# Fitting an antibody to a Coprothermobacter RNA-binding protein

A phenylalanine projects from a strand of this Coprothermobacter RNA-binding protein, offering a hydrophobic ring on a surface rich in lysines. Our binder, an antibody Fv, approaches it with both chains. Every structure and outcome here comes from computational prediction, and none has been measured.

Target sequence: MCRSNTDSITRNISVGDVVKSVSGRTKGRFFVVVAENDRYVFLSDGENWPIGKSKKKNRKHVEGVGLKVERISDEEIRRFLRDLSRGGND

Starting design: VH: QVQLKESGPGLVAPSQSLSITCTVSGFFDKNSFDNWIRQPPGKGLEWLGMILYGGRAFYNSALKSRLSITKDNSKSQVFLKMNSLQTDDTARYYCAREVSGPGDPLGFQYWGQGTLVTVSA VL: DIQMTQTTSSLSASLGDRVTISCRASHDVENALNWYQQKPDGTLKLLIYYASSLHSGVPSRFSGSGSGTDYSLTISNLEQEDVATYFCQQNVRAASTFGGGTKLEIK

The predicted pose of the binder on its target:
Amino acid sequence: MCRSNTDSITRNISVGDVVKSVSGRTKGRFFVVVAENDRYVFLSDGENWPIGKSKKKNRKHVEGVGLKVERISDEEIRRFLRDLSRGGND
Amino acid sequence: QVQLKESGPGLVAPSQSLSITCTVSGFFDKNSFDNWIRQPPGKGLEWLGMILYGGRAFYNSALKSRLSITKDNSKSQVFLKMNSLQTDDTARYYCAREVSGPGDPLGFQYWGQGTLVTVSA
Amino acid sequence: DIQMTQTTSSLSASLGDRVTISCRASHDVENALNWYQQKPDGTLKLLIYYASSLHSGVPSRFSGSGSGTDYSLTISNLEQEDVATYFCQQNVRAASTFGGGTKLEIK
């Protein structure tokens, strides 16, 4: 049984996915997942949390936004997220 | 009962490489993080790096060019390699495990006893 | 990097006292702040995680408090076995850092 269309919101979050924090000081901010396990994700915004100093967060406190960054570098993440935030006018 | 034990060379000459093995016994959790920490004599704790079950590692940025952390999950072993040792790399080296919980990240719940590494000519 | 500062490097107190050890972070660590005890023989154990949560098996005379950049460890009813060095640690980032430690002695 295929559920591809209805399952897009429930997909497992993986490396490269853009997510939004849903808890804590960073609630509402966007990040890119740069590492993960079954419980946690490591999040980067390319500036305050560069890849090497990623934010460690339980994956239940983030939600995917259906976007993915193809190249994972601090510069590309920063550029991608800046463009996303300007479009949304937080 | 999770137990960690470091095994290292004891004495190493300057400019050589350090290799230390952390052997983990007891229950093995895919969602744990294994860390390396060192403590020079009379000084504080310095985090060196950590490795996830799948092999992704993060490093202390000041030391990254000299460090390599790897693991062998089938043997429950984590490895630290540090190149180009100098005398100020003399320290007790610890491995420590952070176990996954249902909430936010926990601390390092399991520690080895540490192994002393002396860098001397 | 997030710098963790424990301004008191050494502390002397009497049995039964209440002592408080301070830790200050250079950046908001969002309560991802842990406390460790190192006994004189070098043995390390976790006392407090996530600023105020007591780790299993740790006596209730230990407690943690604080938020943002300012955190404290309190030991009430000080006992001889509490002779140790106490370290705070931020765990908000993958690249963790420790405070410089506070050595506690009983006089």

Numbering runs sequentially along each chain. Binder residues are labelled heavy-chain or light-chain, and all other numbered residues are the target's. Each variant is built on, and compared with, the best design so far, called the baseline.

## 1. Light-chain Asn91

Light-chain asparagine 91 to threonine alters a CDR-L3 residue that hydrogen-bonds to the target's Lys56. Predicted affinity is about the same, and the baseline stays. Threonine only grazes the lysine, suggesting that this bond contributes little.

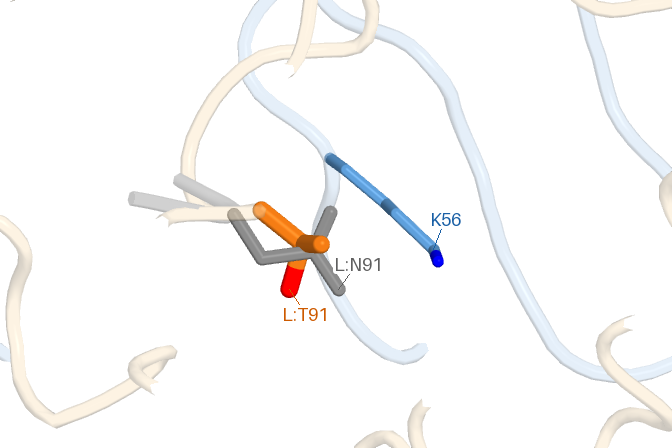
Light-chain asparagine 91 to threonine beside Lys56, with the old side chain gray, the new one orange and the target's residue blue. Dashes in these pictures mark polar contacts in a single prediction; the discussion ignores those that don't recur across predictions.

## 2. Light-chain Val92

Next door, light-chain valine 92 to tryptophan changes a residue whose backbone hydrogen-bonds to that of Lys56. The modelled interaction gets weaker, so valine remains. Tryptophan keeps the bond and rests against Trp49, but accommodating its bulk may cost more than that contact returns.

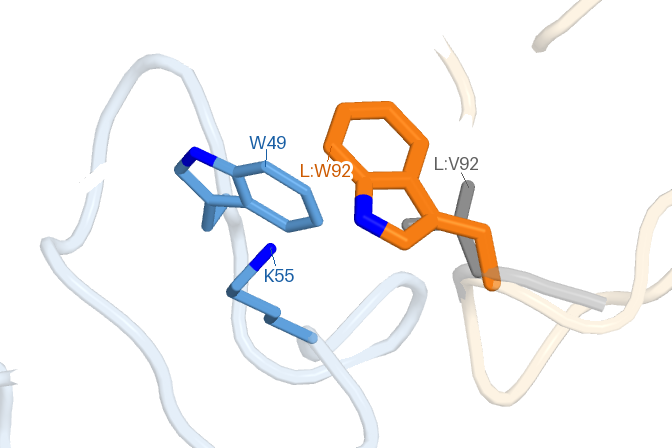
Light-chain valine 92 to tryptophan, with target Trp49 and Lys55.

## 3. Light-chain Val92

Light-chain valine 92 to glycine removes the side chain from the same backbone partner of Lys56. Predicted affinity increases, making this the baseline.

The backbone bond survives, and light-chain Glu30 gains a hydrogen bond to the Arg25 backbone, while light-chain Asn91 loses its bond to Lys56. The Arg25 bond also appears with tryptophan, so it cannot alone explain the gain. Perhaps glycine lets the loop settle more comfortably.

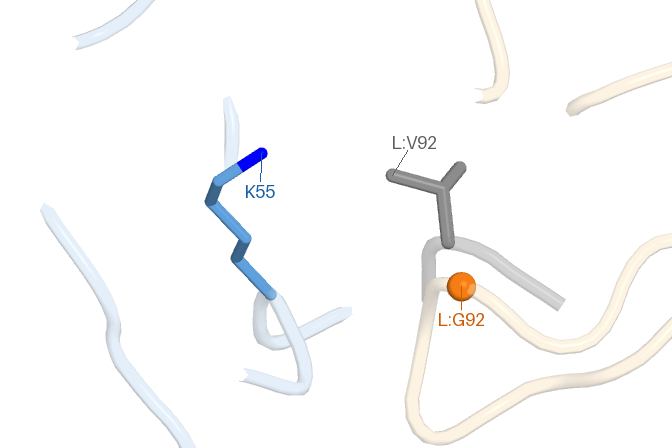
Light-chain valine 92 to glycine, with target Lys55.

## 4. Light-chain Arg93

Light-chain arginine 93 to serine shortens a CDR-L3 side chain lying against Trp49 and Lys53. Predicted affinity holds roughly steady, and arginine stays. Serine hydrogen-bonds to the backbone of Lys53 and Ser54, possibly offsetting the lost packing.

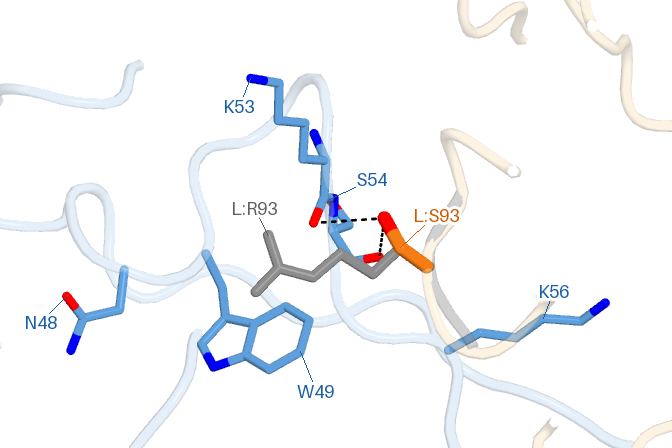
Light-chain arginine 93 to serine, with target Trp49, Lys53 and Ser54.

## 5. Light-chain Ala94

Light-chain alanine 94 to glutamine enlarges a CDR-L3 residue that touches Phe42 and pairs with the Ser54 backbone. This is expected to hurt badly and is discarded. The binder can no longer be placed reliably on the target. A long polar side chain probably fits poorly beside the hydrophobic ring.

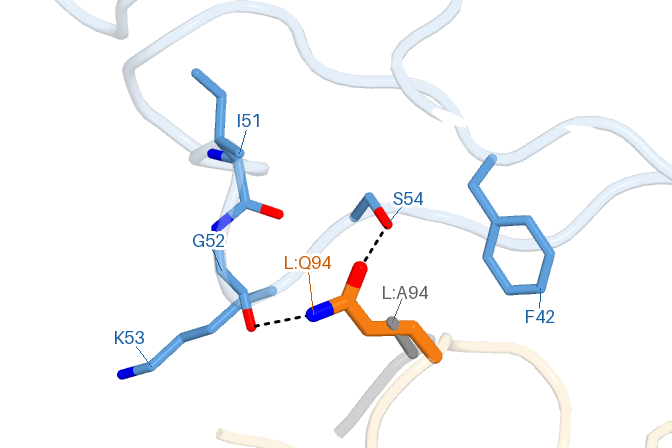
Light-chain alanine 94 to glutamine, with target Phe42 and Ser54.

## 6. Heavy-chain Leu52

In CDR-H2, heavy-chain leucine 52 to lysine changes another neighbour of Phe42. Predicted affinity is far lower, so leucine stays. No dependable arrangement of the complex emerges, though the cost of burying a charge against the ring is a plausible cause.

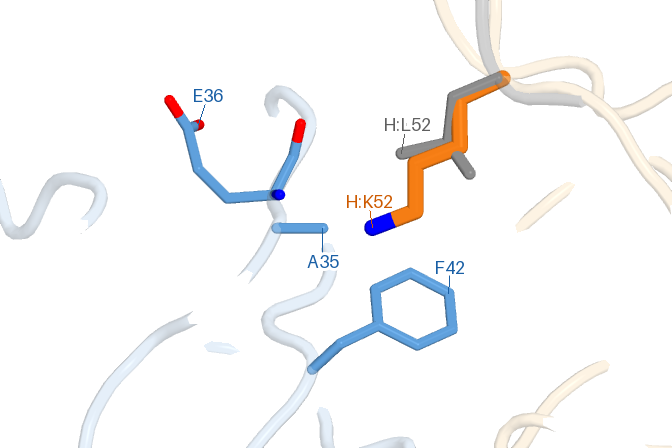
Heavy-chain leucine 52 to lysine, laid onto the earlier pose, with target Ala35, Glu36 and Phe42.

## 7. Light-chain Asn91

Light-chain asparagine 91 to aspartate puts a charge on a residue that now only brushes Lys56. Predicted affinity decreases, and the baseline stands. Aspartate does form a salt bridge with the lysine, so the contacts alone don't explain the loss. Stripping water from the acid may cost more than the bridge repays.

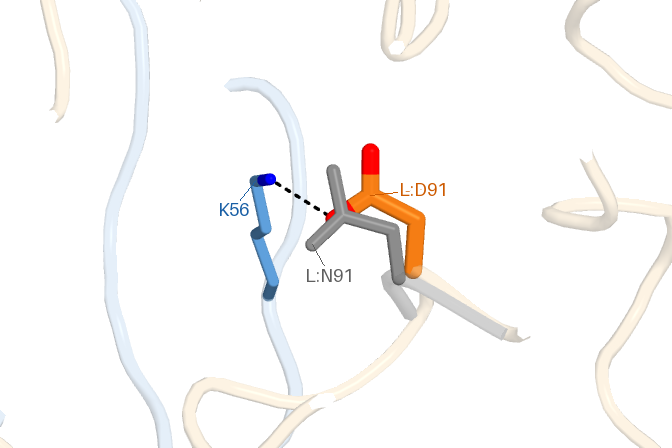
Light-chain asparagine 91 to aspartate, with target Lys56.

## 8. Heavy-chain Phe58

Heavy-chain phenylalanine 58 to leucine replaces a CDR-H2 ring covering Ala35, Phe42 and Gly52. The modelled interaction gets much weaker, and the substitution is dropped. Leucine reaches only Phe42, while heavy-chain Leu52 slips from that ring toward Ala35 and Glu36. The broad aromatic side chain seems to hold this patch together.

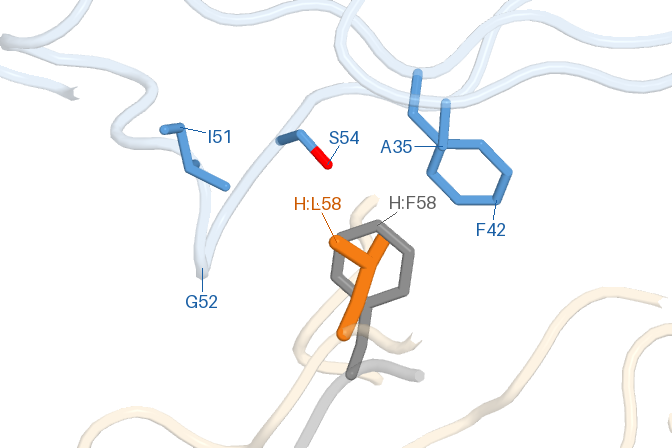
Heavy-chain phenylalanine 58 to leucine, with target Ala35, Phe42 and Gly52.

## 9. Heavy-chain Phe33, light-chain Gly92 and Ala94

Three substitutions arrive together: heavy-chain phenylalanine 33 to leucine, light-chain glycine 92 to glutamate and light-chain alanine 94 to valine. The phenylalanine, in CDR-H1, contacts Asn37, Phe42 and Lys56. The glycine pairs with the Lys56 backbone, and the alanine meets Phe42 and the Ser54 backbone. Predicted affinity is higher, and all three join the baseline.

Leucine keeps only the Phe42 contact. Glutamate adds a hydrogen bond to Trp49 and a salt bridge to Lys55, while valine nestles against Phe42, Ser54 and Lys56. Both backbone pairings persist. Better charge matching and fuller packing may each contribute, but no single substitution can take the credit.

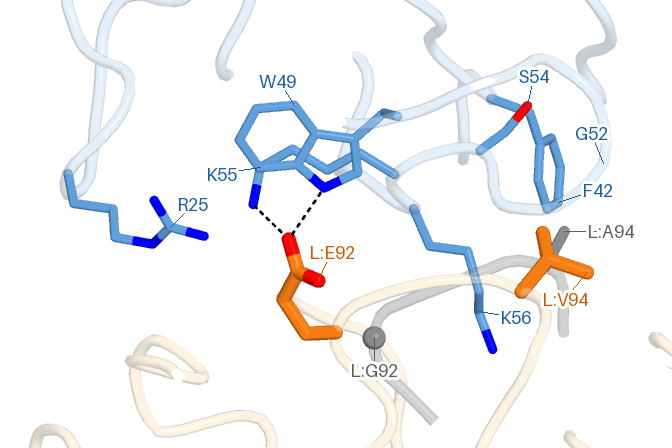
Light-chain alanine 94 to valine and glycine 92 to glutamate, with target Phe42, Trp49, Ser54, Lys55 and Lys56.

## 10. Light-chain Ala95

Light-chain alanine 95 to glycine removes a CDR-L3 methyl group that skims Gly52 and Lys53. The modelled interaction is essentially unchanged, so alanine remains. Glycine makes no lasting target contact, and there was apparently little to lose.

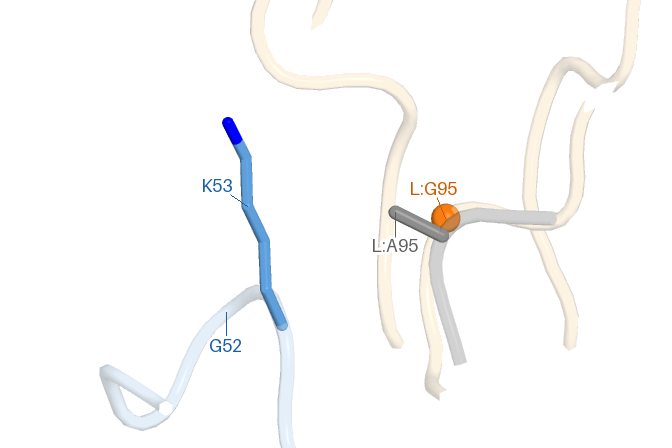
Light-chain alanine 95 to glycine, with target Gly52 and Lys53.

## 11. Heavy-chain Gly101

Heavy-chain glycine 101 to leucine adds a side chain where CDR-H3 passes lightly over Arg39, Tyr40 and Asn58. The substitution is expected to help and is carried forward.

Leucine itself has no consistent target contact, but its neighbours rearrange. New hydrogen bonds join heavy-chain Ser100 to Tyr40, heavy-chain Asp104 to Asn58, and heavy-chain Asn31 to the Arg39 backbone, while heavy-chain Gly103 and Pro105 lose contacts. Replacing a flexible glycine may favor a better-fitting loop shape.

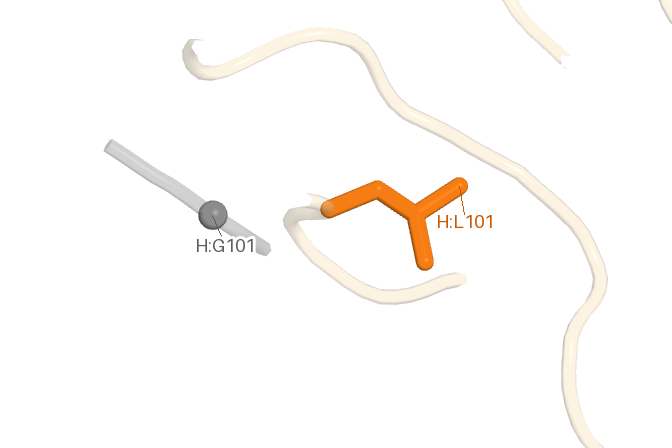
Heavy-chain glycine 101 to leucine, with the old binder laid onto the new pose.

## 12. Heavy-chain Asp104, light-chain Glu30 and Ser96

This variant combines heavy-chain aspartate 104 to asparagine, light-chain glutamate 30 to asparagine and light-chain serine 96 to proline. The CDR-H3 aspartate hydrogen-bonds to Tyr40 and Asn58 and forms a salt bridge with Lys60. The CDR-L1 glutamate touches Arg25 and pairs with Lys55, while the CDR-L3 serine hardly reaches Lys56.

Predicted affinity decreases sharply, and none is kept. The complex is too uncertain for contacts to be read. Losing two salt bridges could be responsible, as could proline's constraint on the backbone.

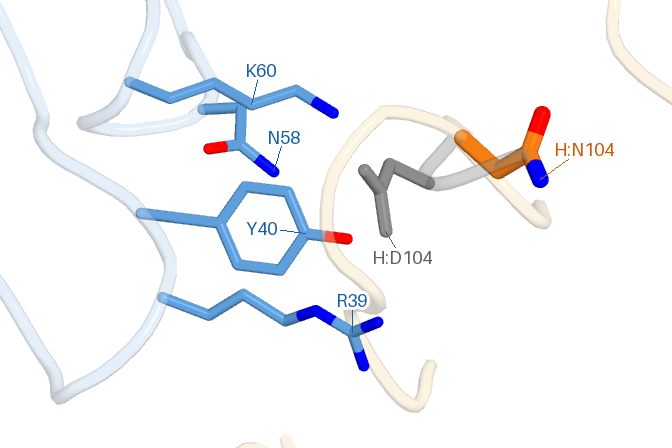
Heavy-chain aspartate 104 to asparagine, laid onto the earlier pose, with target Tyr40, Asn58 and Lys60.

## 13. Heavy-chain Arg56, light-chain Asn91 and Arg93

Here heavy-chain arginine 56 to isoleucine, in CDR-H2, accompanies light-chain asparagine 91 to aspartate and light-chain arginine 93 to isoleucine. The old residues hydrogen-bond to the Val34 backbone, Lys56 and the Asn48 backbone respectively, and the last also lies along Trp49 and Lys53. Predicted affinity is lower, leaving the baseline intact.

Heavy-chain Ile56 touches Ala35, light-chain Ile93 touches Lys53 and Ser54, and the aspartate again forms a salt bridge with Lys56. That aspartate is a suspect, given variant 7, but both arginines' hydrogen bonds are gone too.

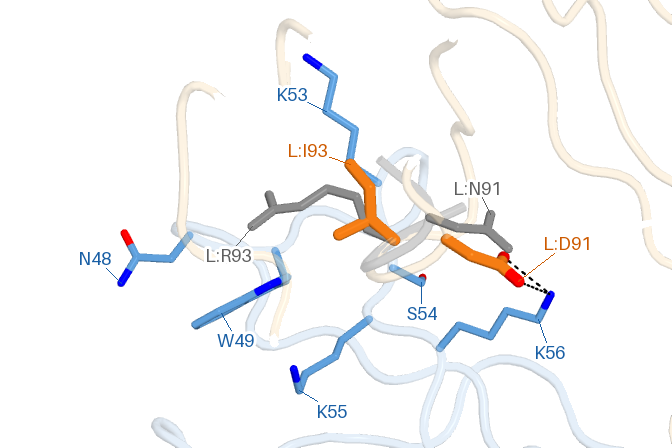
Light-chain arginine 93 to isoleucine and asparagine 91 to aspartate, with target Asn48, Trp49, Lys53 and Lys56.

## 14. Light-chain Arg93

Light-chain arginine 93 to threonine revisits the contact with Asn48, Trp49 and Lys53. Predicted affinity hardly moves, and arginine is retained. Threonine sits against Lys53 and Ser54, and light-chain Glu92 loses its bond to Trp49. As with serine, different contacts seem to serve about equally well.

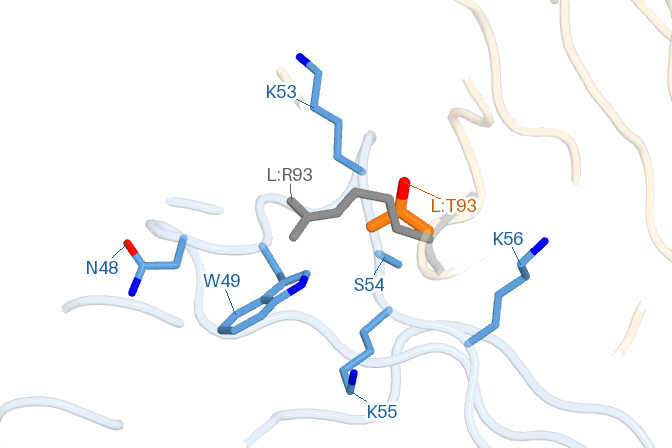
Light-chain arginine 93 to threonine, with target Asn48, Trp49, Lys53 and Ser54.

## 15. Heavy-chain Leu52

Heavy-chain leucine 52 to tyrosine puts a ring where leucine now touches Glu36 and Phe42. The modelled interaction gets far weaker, so leucine stays. Tyrosine contacts Ala35 instead, and heavy-chain Asn31 loses its hold on Arg39. The space probably suits a compact nonpolar side chain, which would explain the lysine result too.

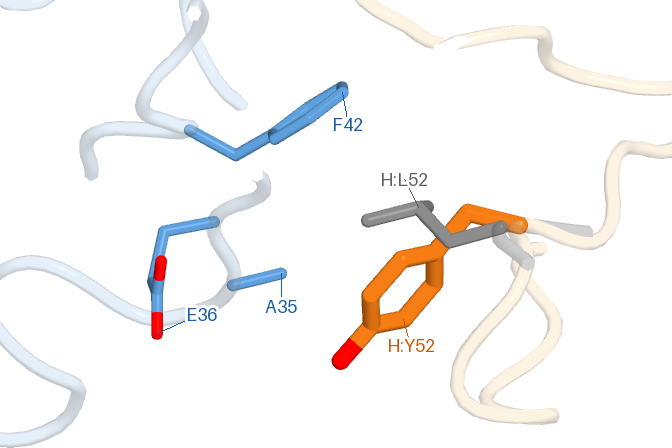
Heavy-chain leucine 52 to tyrosine, with target Ala35, Glu36 and Phe42.

## 16. Heavy-chain Leu106

Heavy-chain leucine 106 to methionine changes a CDR-H3 residue resting on Tyr40 and Lys56. This is expected to make little difference and is not adopted. Methionine keeps only the Tyr40 contact, which may be enough here.

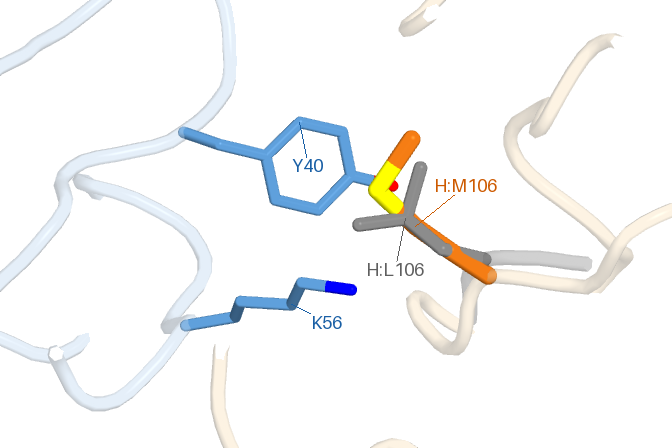
Heavy-chain leucine 106 to methionine, with target Tyr40 and Lys56.

## 17. Heavy-chain Leu52, Phe58 and Glu98

Three heavy-chain substitutions are combined: leucine 52 to arginine, phenylalanine 58 to histidine and glutamate 98 to tyrosine. The leucine touches Glu36 and Phe42, the phenylalanine covers Val34, Ala35 and Gly52, and the CDR-H3 glutamate forms a salt bridge with Lys56.

Predicted affinity is much lower, and the baseline stands. The binder finds no trustworthy position on the target. Making the hydrophobic patch polar and removing the salt bridge are both plausible causes, and they cannot be separated.

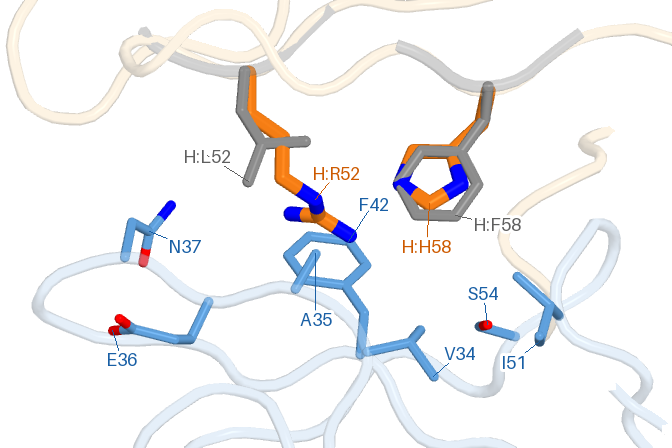
Heavy-chain leucine 52 to arginine and phenylalanine 58 to histidine, laid onto the earlier pose, with target Val34, Ala35, Glu36 and Phe42.

## What this target wants

The best design is variant 11, with predicted affinity far higher than at the start. It carries heavy-chain Leu33 and Leu101, plus light-chain Glu92 and Val94.

Final design: VH: QVQLKESGPGLVAPSQSLSITCTVSGFFDKNSLDNWIRQPPGKGLEWLGMILYGGRAFYNSALKSRLSITKDNSKSQVFLKMNSLQTDDTARYYCAREVSLPGDPLGFQYWGQGTLVTVSA VL: DIQMTQTTSSLSASLGDRVTISCRASHDVENALNWYQQKPDGTLKLLIYYASSLHSGVPSRFSGSGSGTDYSLTISNLEQEDVATYFCQQNERVASTFGGGTKLEIK

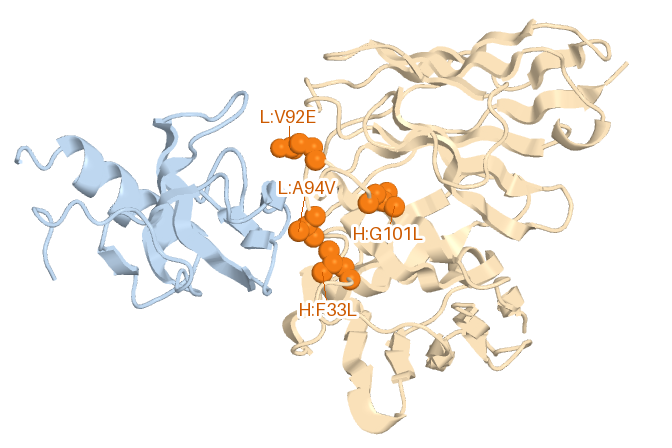
The final complex, with the target pale blue, the binder pale orange and side chains that differ from the start as orange spheres.

The predictions favor well-fitted nonpolar side chains around Phe42 and Ala35: leucine at heavy-chain 52, phenylalanine at heavy-chain 58, and alanine or valine at light-chain 94. Charge, long polar groups and large changes in shape are best avoided here.

Around that patch, the favored design meets basic residues with acids. Heavy-chain Glu98 pairs with Lys56, heavy-chain Asp104 with Lys60, light-chain Asp28 with Arg25, and light-chain Glu30 and Glu92 with Lys55, although none of these bridges is tested alone. An extra acid can backfire, as aspartate at light-chain 91 lowers predicted affinity.

Loop shape also appears to matter. The predictions favor keeping the backbone pairing of light-chain 92 and 94 with Lys56 and Ser54, avoiding tryptophan at light-chain 92, and placing leucine rather than glycine at heavy-chain 101. Light-chain 93 and 95 and heavy-chain 106 tolerate the single substitutions tried and seem to offer the most freedom.